Side chains for a binder to an ABM domain

A glycine, the only residue without a side chain, sits within a helix at the site considered here. The target is an ABM domain-containing protein from Actinomycetes bacterium, possibly one domain of a longer chain.

Target sequence: MILIAGSFPVDGTKREAIIEATSAVRVATLAEDGCFEYRFSFACDDDNTVLIFEEWRDQEALTAHFSTPHLAAFQGQMVQFLVGAPSIDRYEASSKGTLR

Starting design, a 77-residue minibinder: HLSAEERAELKQEIFFLLAELIVELKRMIKSRDPEAMEYAEEIEEIIKEYKERVDYPFLDYALDYVKELIEEIKAMQ

This is the structural model for those sequences.
């Protein structure tokens, strides 16, 4: 299973436009085969930081996601909100379970 | 020439380069560089095409061009 975790430094005064763009790409991405989670959040302590968390079945599912038109549209919108370089990391998880 | 997987990876690489390019443009604007508006127009046009195009000829062109713009702006610092 592939996990993606990262942050986007943004102009937080664009909050409503950011929510609209991220909600649209989330809805489309959750319909993709092999997408288990695709969520954006604002950081609790920073109005100018958008966090992303994704769960993908495998690399093939994630790579197929990169070629979708909804991701391309979102990325073109997102670069206009950025005030710094995104920081996004990839993790390989051997297992997933409840913390308990 | 390129597989669908290779094109998708190029698209992702271009995205991160565009993010770097925007940061450099903002630095030029903050320093009141007289050429900032010309670069802003070029960057805006590439972002517009990036939203709509996934074909390899565009992706190959955009990758090289965005890298060149980043290097040009950094060399002016």
């Amino acid at each position: 299973m592939i996990l993606i975790a990262g942050s986007f430094p943004v102009d937080g005064t664009k909050r409503e436009a950011i929510i609209e763009a991220t909600s649209a790409v989330r809805v489309a991405t959750l319909a993709e085969d092999g997408c288990f989670e695709y969520r954006f959040s604002f950081a609790c302590d920073d109005d100018n930081t958008v966090l992303i968390f994704e769960e993908w079945r495998d690399q093939e599912a994630l790579t197929a996601h990169f070629s979708t038109p909804h991701l391309a549209a979102f990325q073109g919108q997102m670069v206009q909100f950025l005030v710094g370089a995104p920081s996004i990391d990839r993790y390989e998880a051997s297992s997933k379970g409840t913390l308990r | 020439h390129l597989s669908a997987e290779e094109r998708a990876e190029l698209k992702q690489e271009i995205f991160f380069l565009l993010a770097e390019l925007i940061v450099e443009l903002k630095r030029m604007i903050k320093s009141r560089d007289p050429e900032a508006m010309e670069y802003a127009e070029e960057i805006e046009e590439i972002i517009k095409e990036y939203k709509e195009r996934v074909d390899y000829p565009f992706l190959d062109y955009a990758l090289d061009y965005v890298k060149e713009l980043i290097e040009e702006i950094k060399a002016m610092q």

All structures and binding effects here are computed, and none is measured. Each variant makes swaps in the binder and is compared with the reference, the best design so far. The start is the first reference, and it has no reliable modelled position on the target.

1. Q: What does F15T, in the binder's first helix, do? A: It is expected to hurt. A small polar side chain replaces an aromatic ring, but neither design docks convincingly, so contacts cannot explain the result.

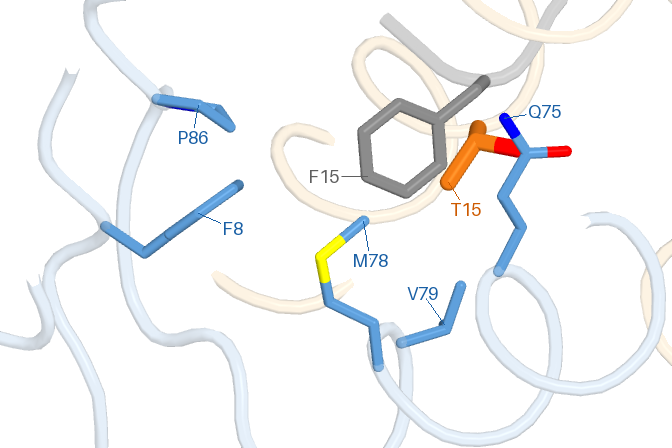
F15T near target Q75, M78 and V79, with the old side chain gray, the new one orange and target residues blue. Each close-up shows one of several predicted models, with close polar atoms joined by dashes; the discussion ignores those that don't recur across predictions.

2. Q: What if the first helix takes E5N/F15T? A: The pair is also expected to hurt. Removing a negative charge along with the ring still leaves the binder's placement uncertain, and the start remains the reference.

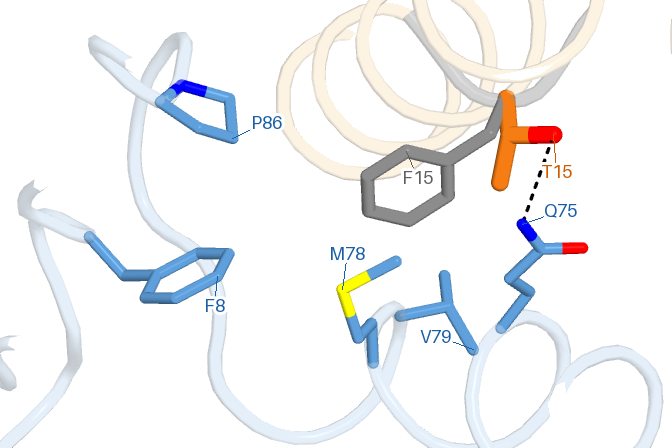
F15T with target F8, Q75, M78, V79 and P86.

3. Q: How does F15A/K26R, in the same helix, fare? A: It is expected to help greatly and becomes the reference. The binder now docks, with R26 hydrogen-bonding to the backbone of target V79 and L82 and resting against Q80. Arginine's hydrogen-bond donors suit exposed backbone carbonyls. A15 only grazes target Q75, though this variant alone cannot separate the swaps.

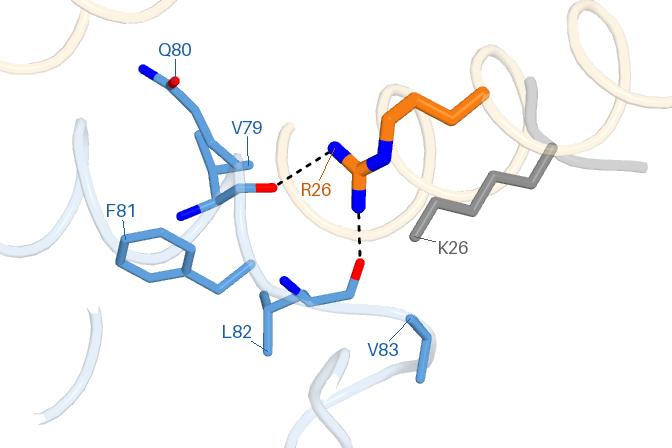
K26R beside target V79, Q80 and L82.

4. Q: What follows from Y61D/Y65Q in the third helix? A: Expect it to hurt badly. Binder Y61 lies over target A72, A73 and G76, and Y65 against Q80. With smaller polar replacements, the docking becomes unreliable. Broad rings probably suit a helix face that alanine and glycine leave open.

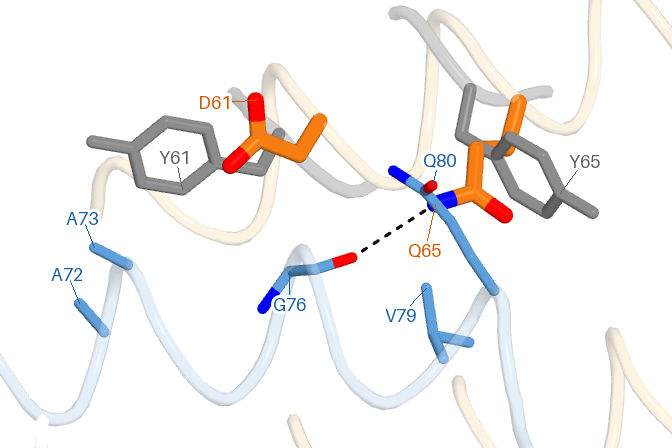
Y61D/Y65Q opposite target A72, A73, G76 and Q80.

5. Q: And E5H/Q12W, in the first helix? A: This is expected to hurt greatly. Binder E5 skims target Q59 and T63, while Q12 meets F66. After the swaps the binder sits differently, with H5 on F66 and W12 against target F8, F74, Q75, M78, P86 and I88. The bulky tryptophan may force this shift, and its broad contact brings no predicted gain.

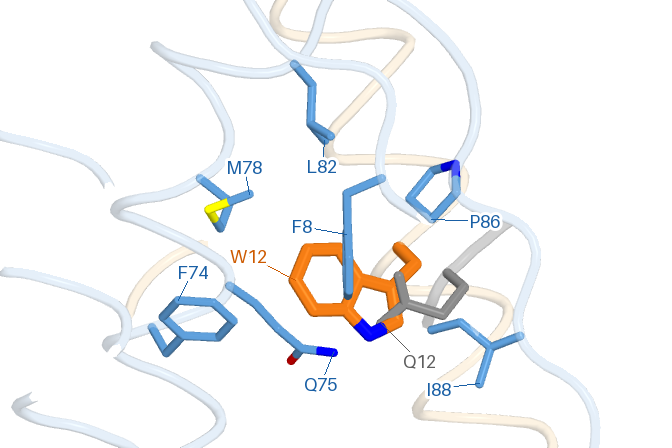
Q12W near target F8, F74, M78 and I88, with the old binder laid onto the new pose.

6. Q: What does A15F do on its own? A: It is expected to help, and it is carried forward. Where alanine hardly reaches target Q75, the ring covers Q75 and V79, and binder F58 also gains V79. Better hydrophobic packing is the likely reason. The new reference differs from the start only by K26R, so that swap suffices for the modelled docking.

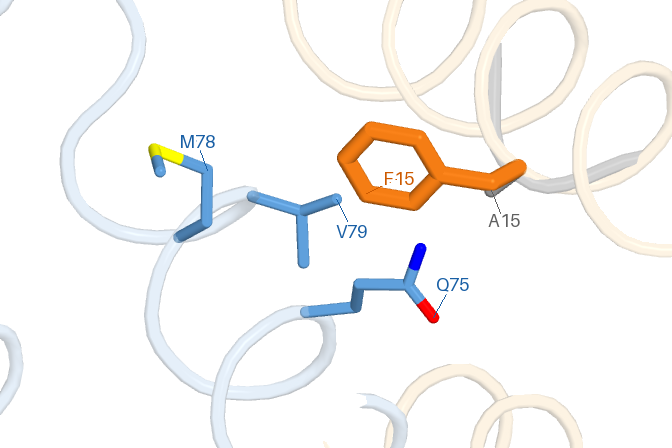
A15F beside target Q75, M78 and V79.

7. Q: How does A19L/F58Y, spanning the first and third helices, compare? A: It is expected to hurt severely. L19 presses on target V79 and L82, which alanine only brushes, and reaches P86. Y58 keeps the phenylalanine's contacts with target A72, Q75 and G76 but loses V79. Binder Q12 loses its hydrogen bond to Q75, while binder F16 and V23 leave target I88 and L82, respectively. The added bulk may pry the surfaces apart.

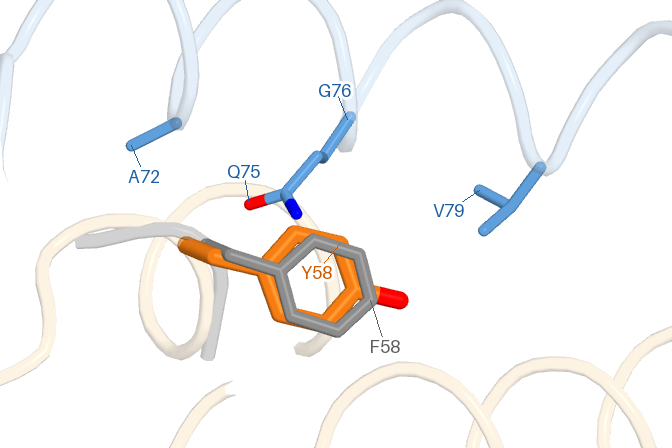
F58Y facing target A72, Q75, G76 and V79.

8. Q: What about P57K/F58V in the third helix? A: These swaps are expected to hurt. Binder P57 rests on target A72, whereas K57 finds no lasting partner. V58 retains A72 and Q75 but misses G76 and V79, and binder Y61 also leaves A72. The target helix seems less well covered.

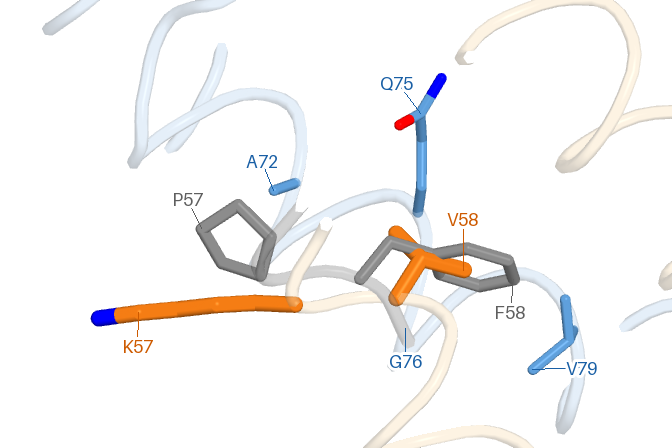
P57K/F58V near target A72, Q75, G76 and V79.

9. Q: What happens with F16W/F58L? A: The pair is expected to hurt considerably. In the first helix, W16 meets target P86 and I88 just as phenylalanine does. L58 keeps only Q75, and binder Y61 loses target A72. Leucine may be a poor substitute for a flat ring, though the tryptophan could also contribute.

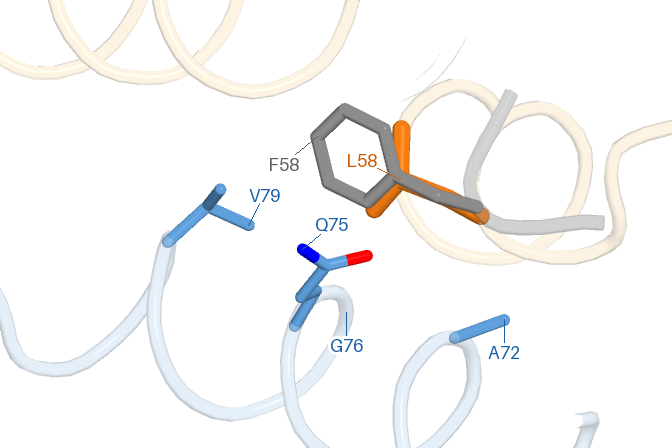
F58L with target A72, Q75, G76 and V79.

10. Q: Where does Q12V/R26L leave the design? A: Little change is expected, and the reference stays. V12 keeps target F66 but cannot hydrogen-bond to Q75. L26 gives up the backbone bonds and only brushes target L82. New contacts, from binder A19 to target P86 and binder Y65 to target V79, may compensate.

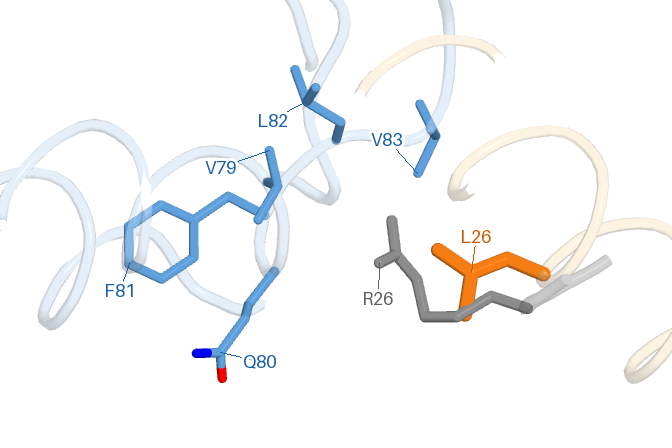
R26L beside target V79, Q80 and L82.

11. Q: What is the effect of F16V/F58L? A: It is expected to hurt a great deal. V16 loses the ring's hold on target P86 and I88, L58 again keeps only Q75, and binder Q12 loses its hydrogen bond. Binder E5 gains target Q59 and binder F15 gains target M78, apparently too little to replace both rings.

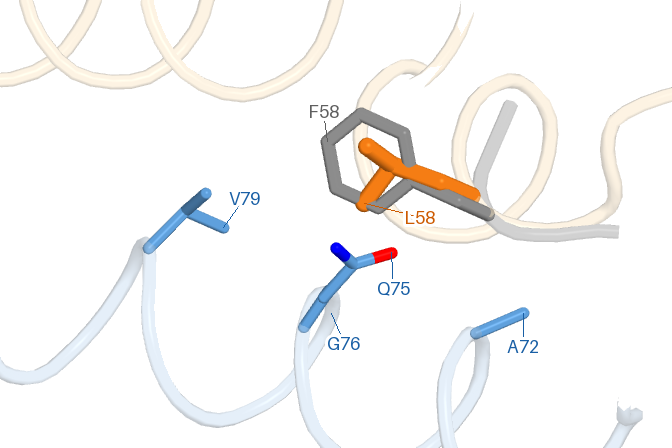
F58L opposite target A72, Q75, G76 and V79.

12. Q: How does K11I/I46T turn out? A: It is expected to help and becomes the reference. In the first helix, K11's hydrogen bond to target S67 gives way to I11 lying against target F66, while binder R7 takes over S67. Position 46, in the second helix, has no sustained target contact either way. Nonpolar packing on F66 is a plausible cause, though neither swap is tested alone.

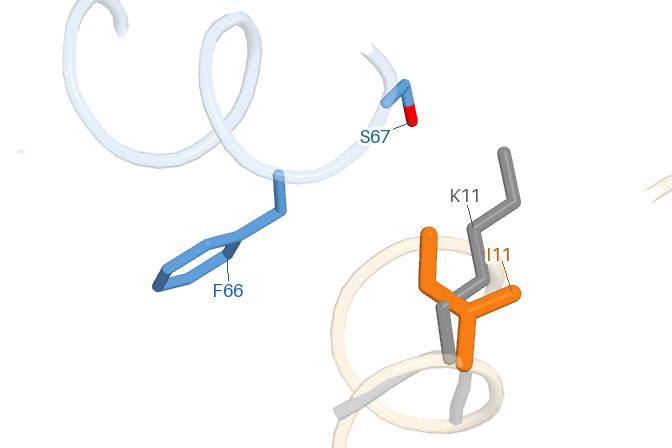
K11I next to target F66 and S67.

13. Q: What does R26K/Y39F change? A: Predicted binding is about level, so the reference holds. K26 bonds to the backbone of target V79 and L82, as arginine does, and adds Q80. Position 39, in the second helix, stays off the interface, while target V79 trades binder F15 for Y65. Arginine thus appears dispensable here, despite its effect on the start.

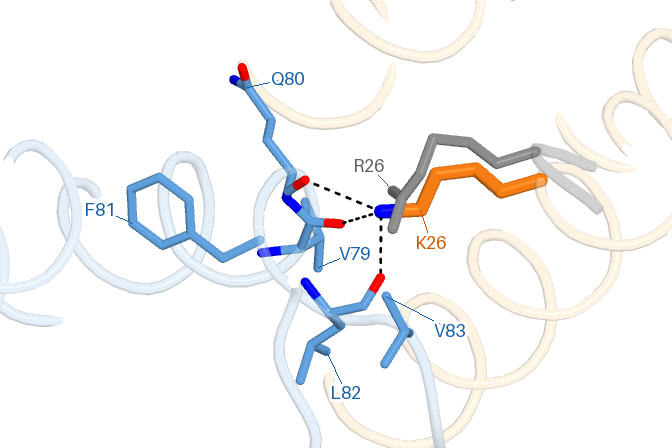
R26K with target V79, Q80 and L82.

14. Q: What comes of A19I/F58V? A: Expect it to hurt substantially. I19 makes fuller contact than alanine with target V79 and L82, but V58 loses G76 and V79. Binder F15 shifts from target V79 to M78, while binder E20 and V23 lose target A85 and L82, respectively. As with leucine, a larger residue at 19 may displace its neighbours.

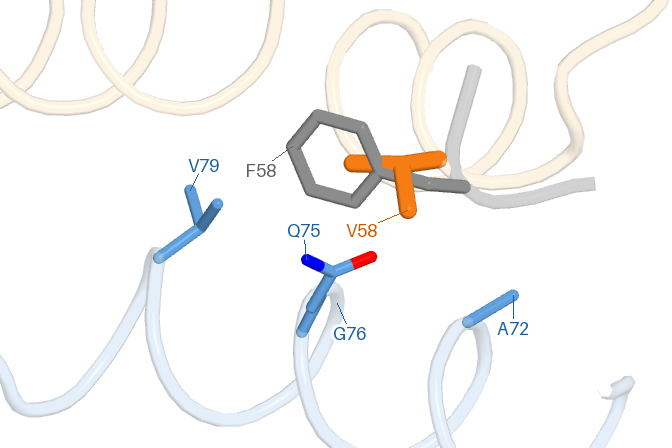
F58V near target A72, Q75, G76 and V79.

15. Q: What does V23I do in the first helix? A: It is expected to make little difference and is not kept. Both side chains lie along the target loop at L82, V83 and G84, which seems to have room for the extra carbon. Binder F15 gains target M78, while binder E20 loses target A85.

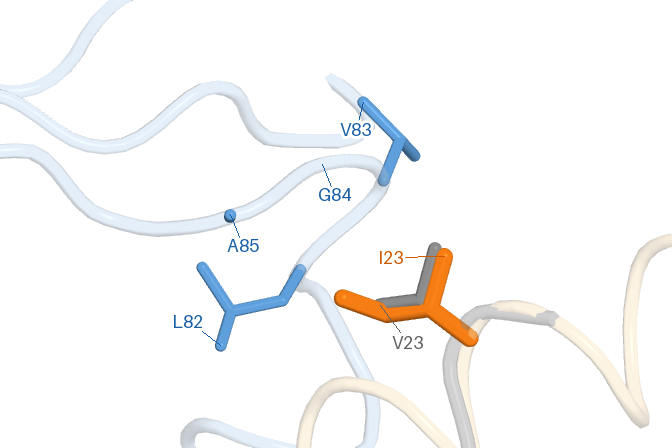
V23I along target L82, V83, G84 and A85.

16. Q: How about A4L/E20Q, in that helix too? A: No real change is expected, and the reference stands. L4 settles on target T63, which alanine only skims. Q20 touches target A85 as glutamate does, suggesting that this contact needs no charge.

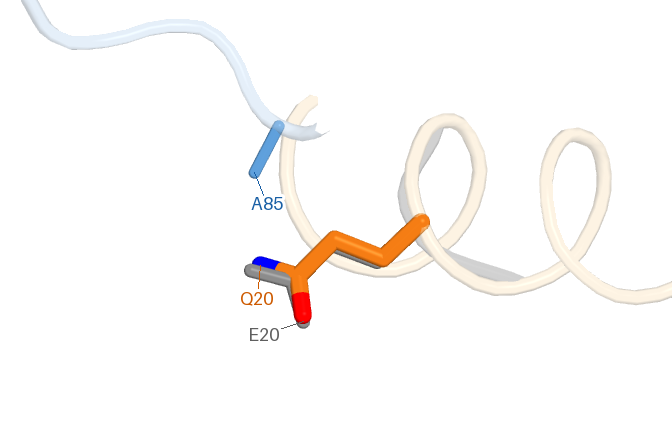
E20Q beside target A85.

17. Q: What results from Y56N/F58S? A: It is expected to hurt heavily. Y56, in a binder loop, hydrogen-bonds to target Q75, whereas the shorter N56 makes only glancing contacts. S58 retains just target A72. Binder I11 loses target F66 and binder Y61 loses target G76, so removing these rings seems to disturb packing well beyond them.

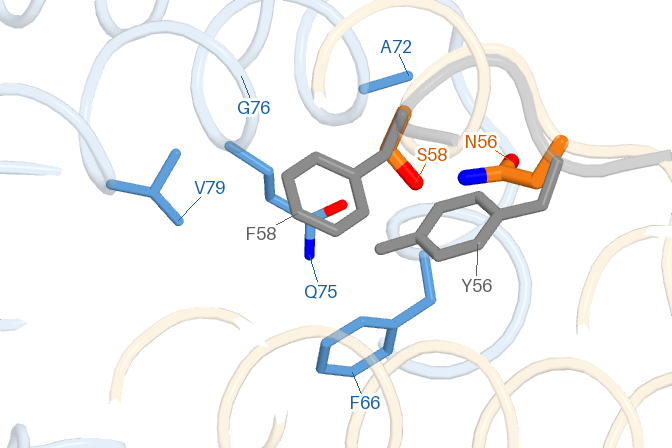
Y56N/F58S with target F66, A72, Q75, G76 and V79.

The best design overall is variant 12, which carries K11I/K26R/I46T and is predicted to bind far better than the start, with a confidently modelled interface.

Final design: HLSAEERAELIQEIFFLLAELIVELRRMIKSRDPEAMEYAEEIEETIKEYKERVDYPFLDYALDYVKELIEEIKAMQ

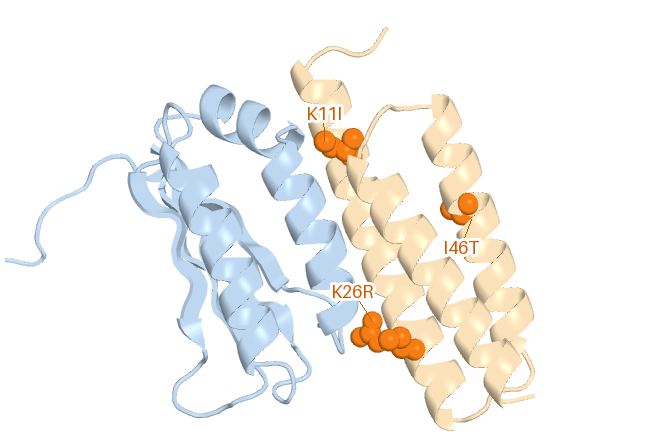
The whole final complex, with the target pale blue, the binder pale orange and side chains that differ from the start as orange spheres.

The predictions favor aromatic cover for the target helix around G76. Binder F58 spans target A72, Q75, G76 and V79, with binder Y61 over A72, A73 and G76, Y65 on Q80, and Y56 hydrogen-bonding to Q75. Every replacement of F58 loses V79 and fares worse, although each comes with a second swap.

Along the binder's first helix, they favor a nonpolar I11 against target F66, with binder R7 bonding to S67. Binder F15 suits target Q75 and V79, and it has the clearest support from a single swap. Binder F16 covers target P86 and I88, and valine or isoleucine at 23 fits the loop from L82 to G84. Arginine or lysine at 26 can bond to the backbone of target V79 and L82, though a variant with leucine there holds level.

On the evidence of paired swaps, the predictions argue against enlarging binder A19, placing tryptophan at 12, replacing F16, or exchanging the rings at 56, 58, 61 and 65 for smaller side chains.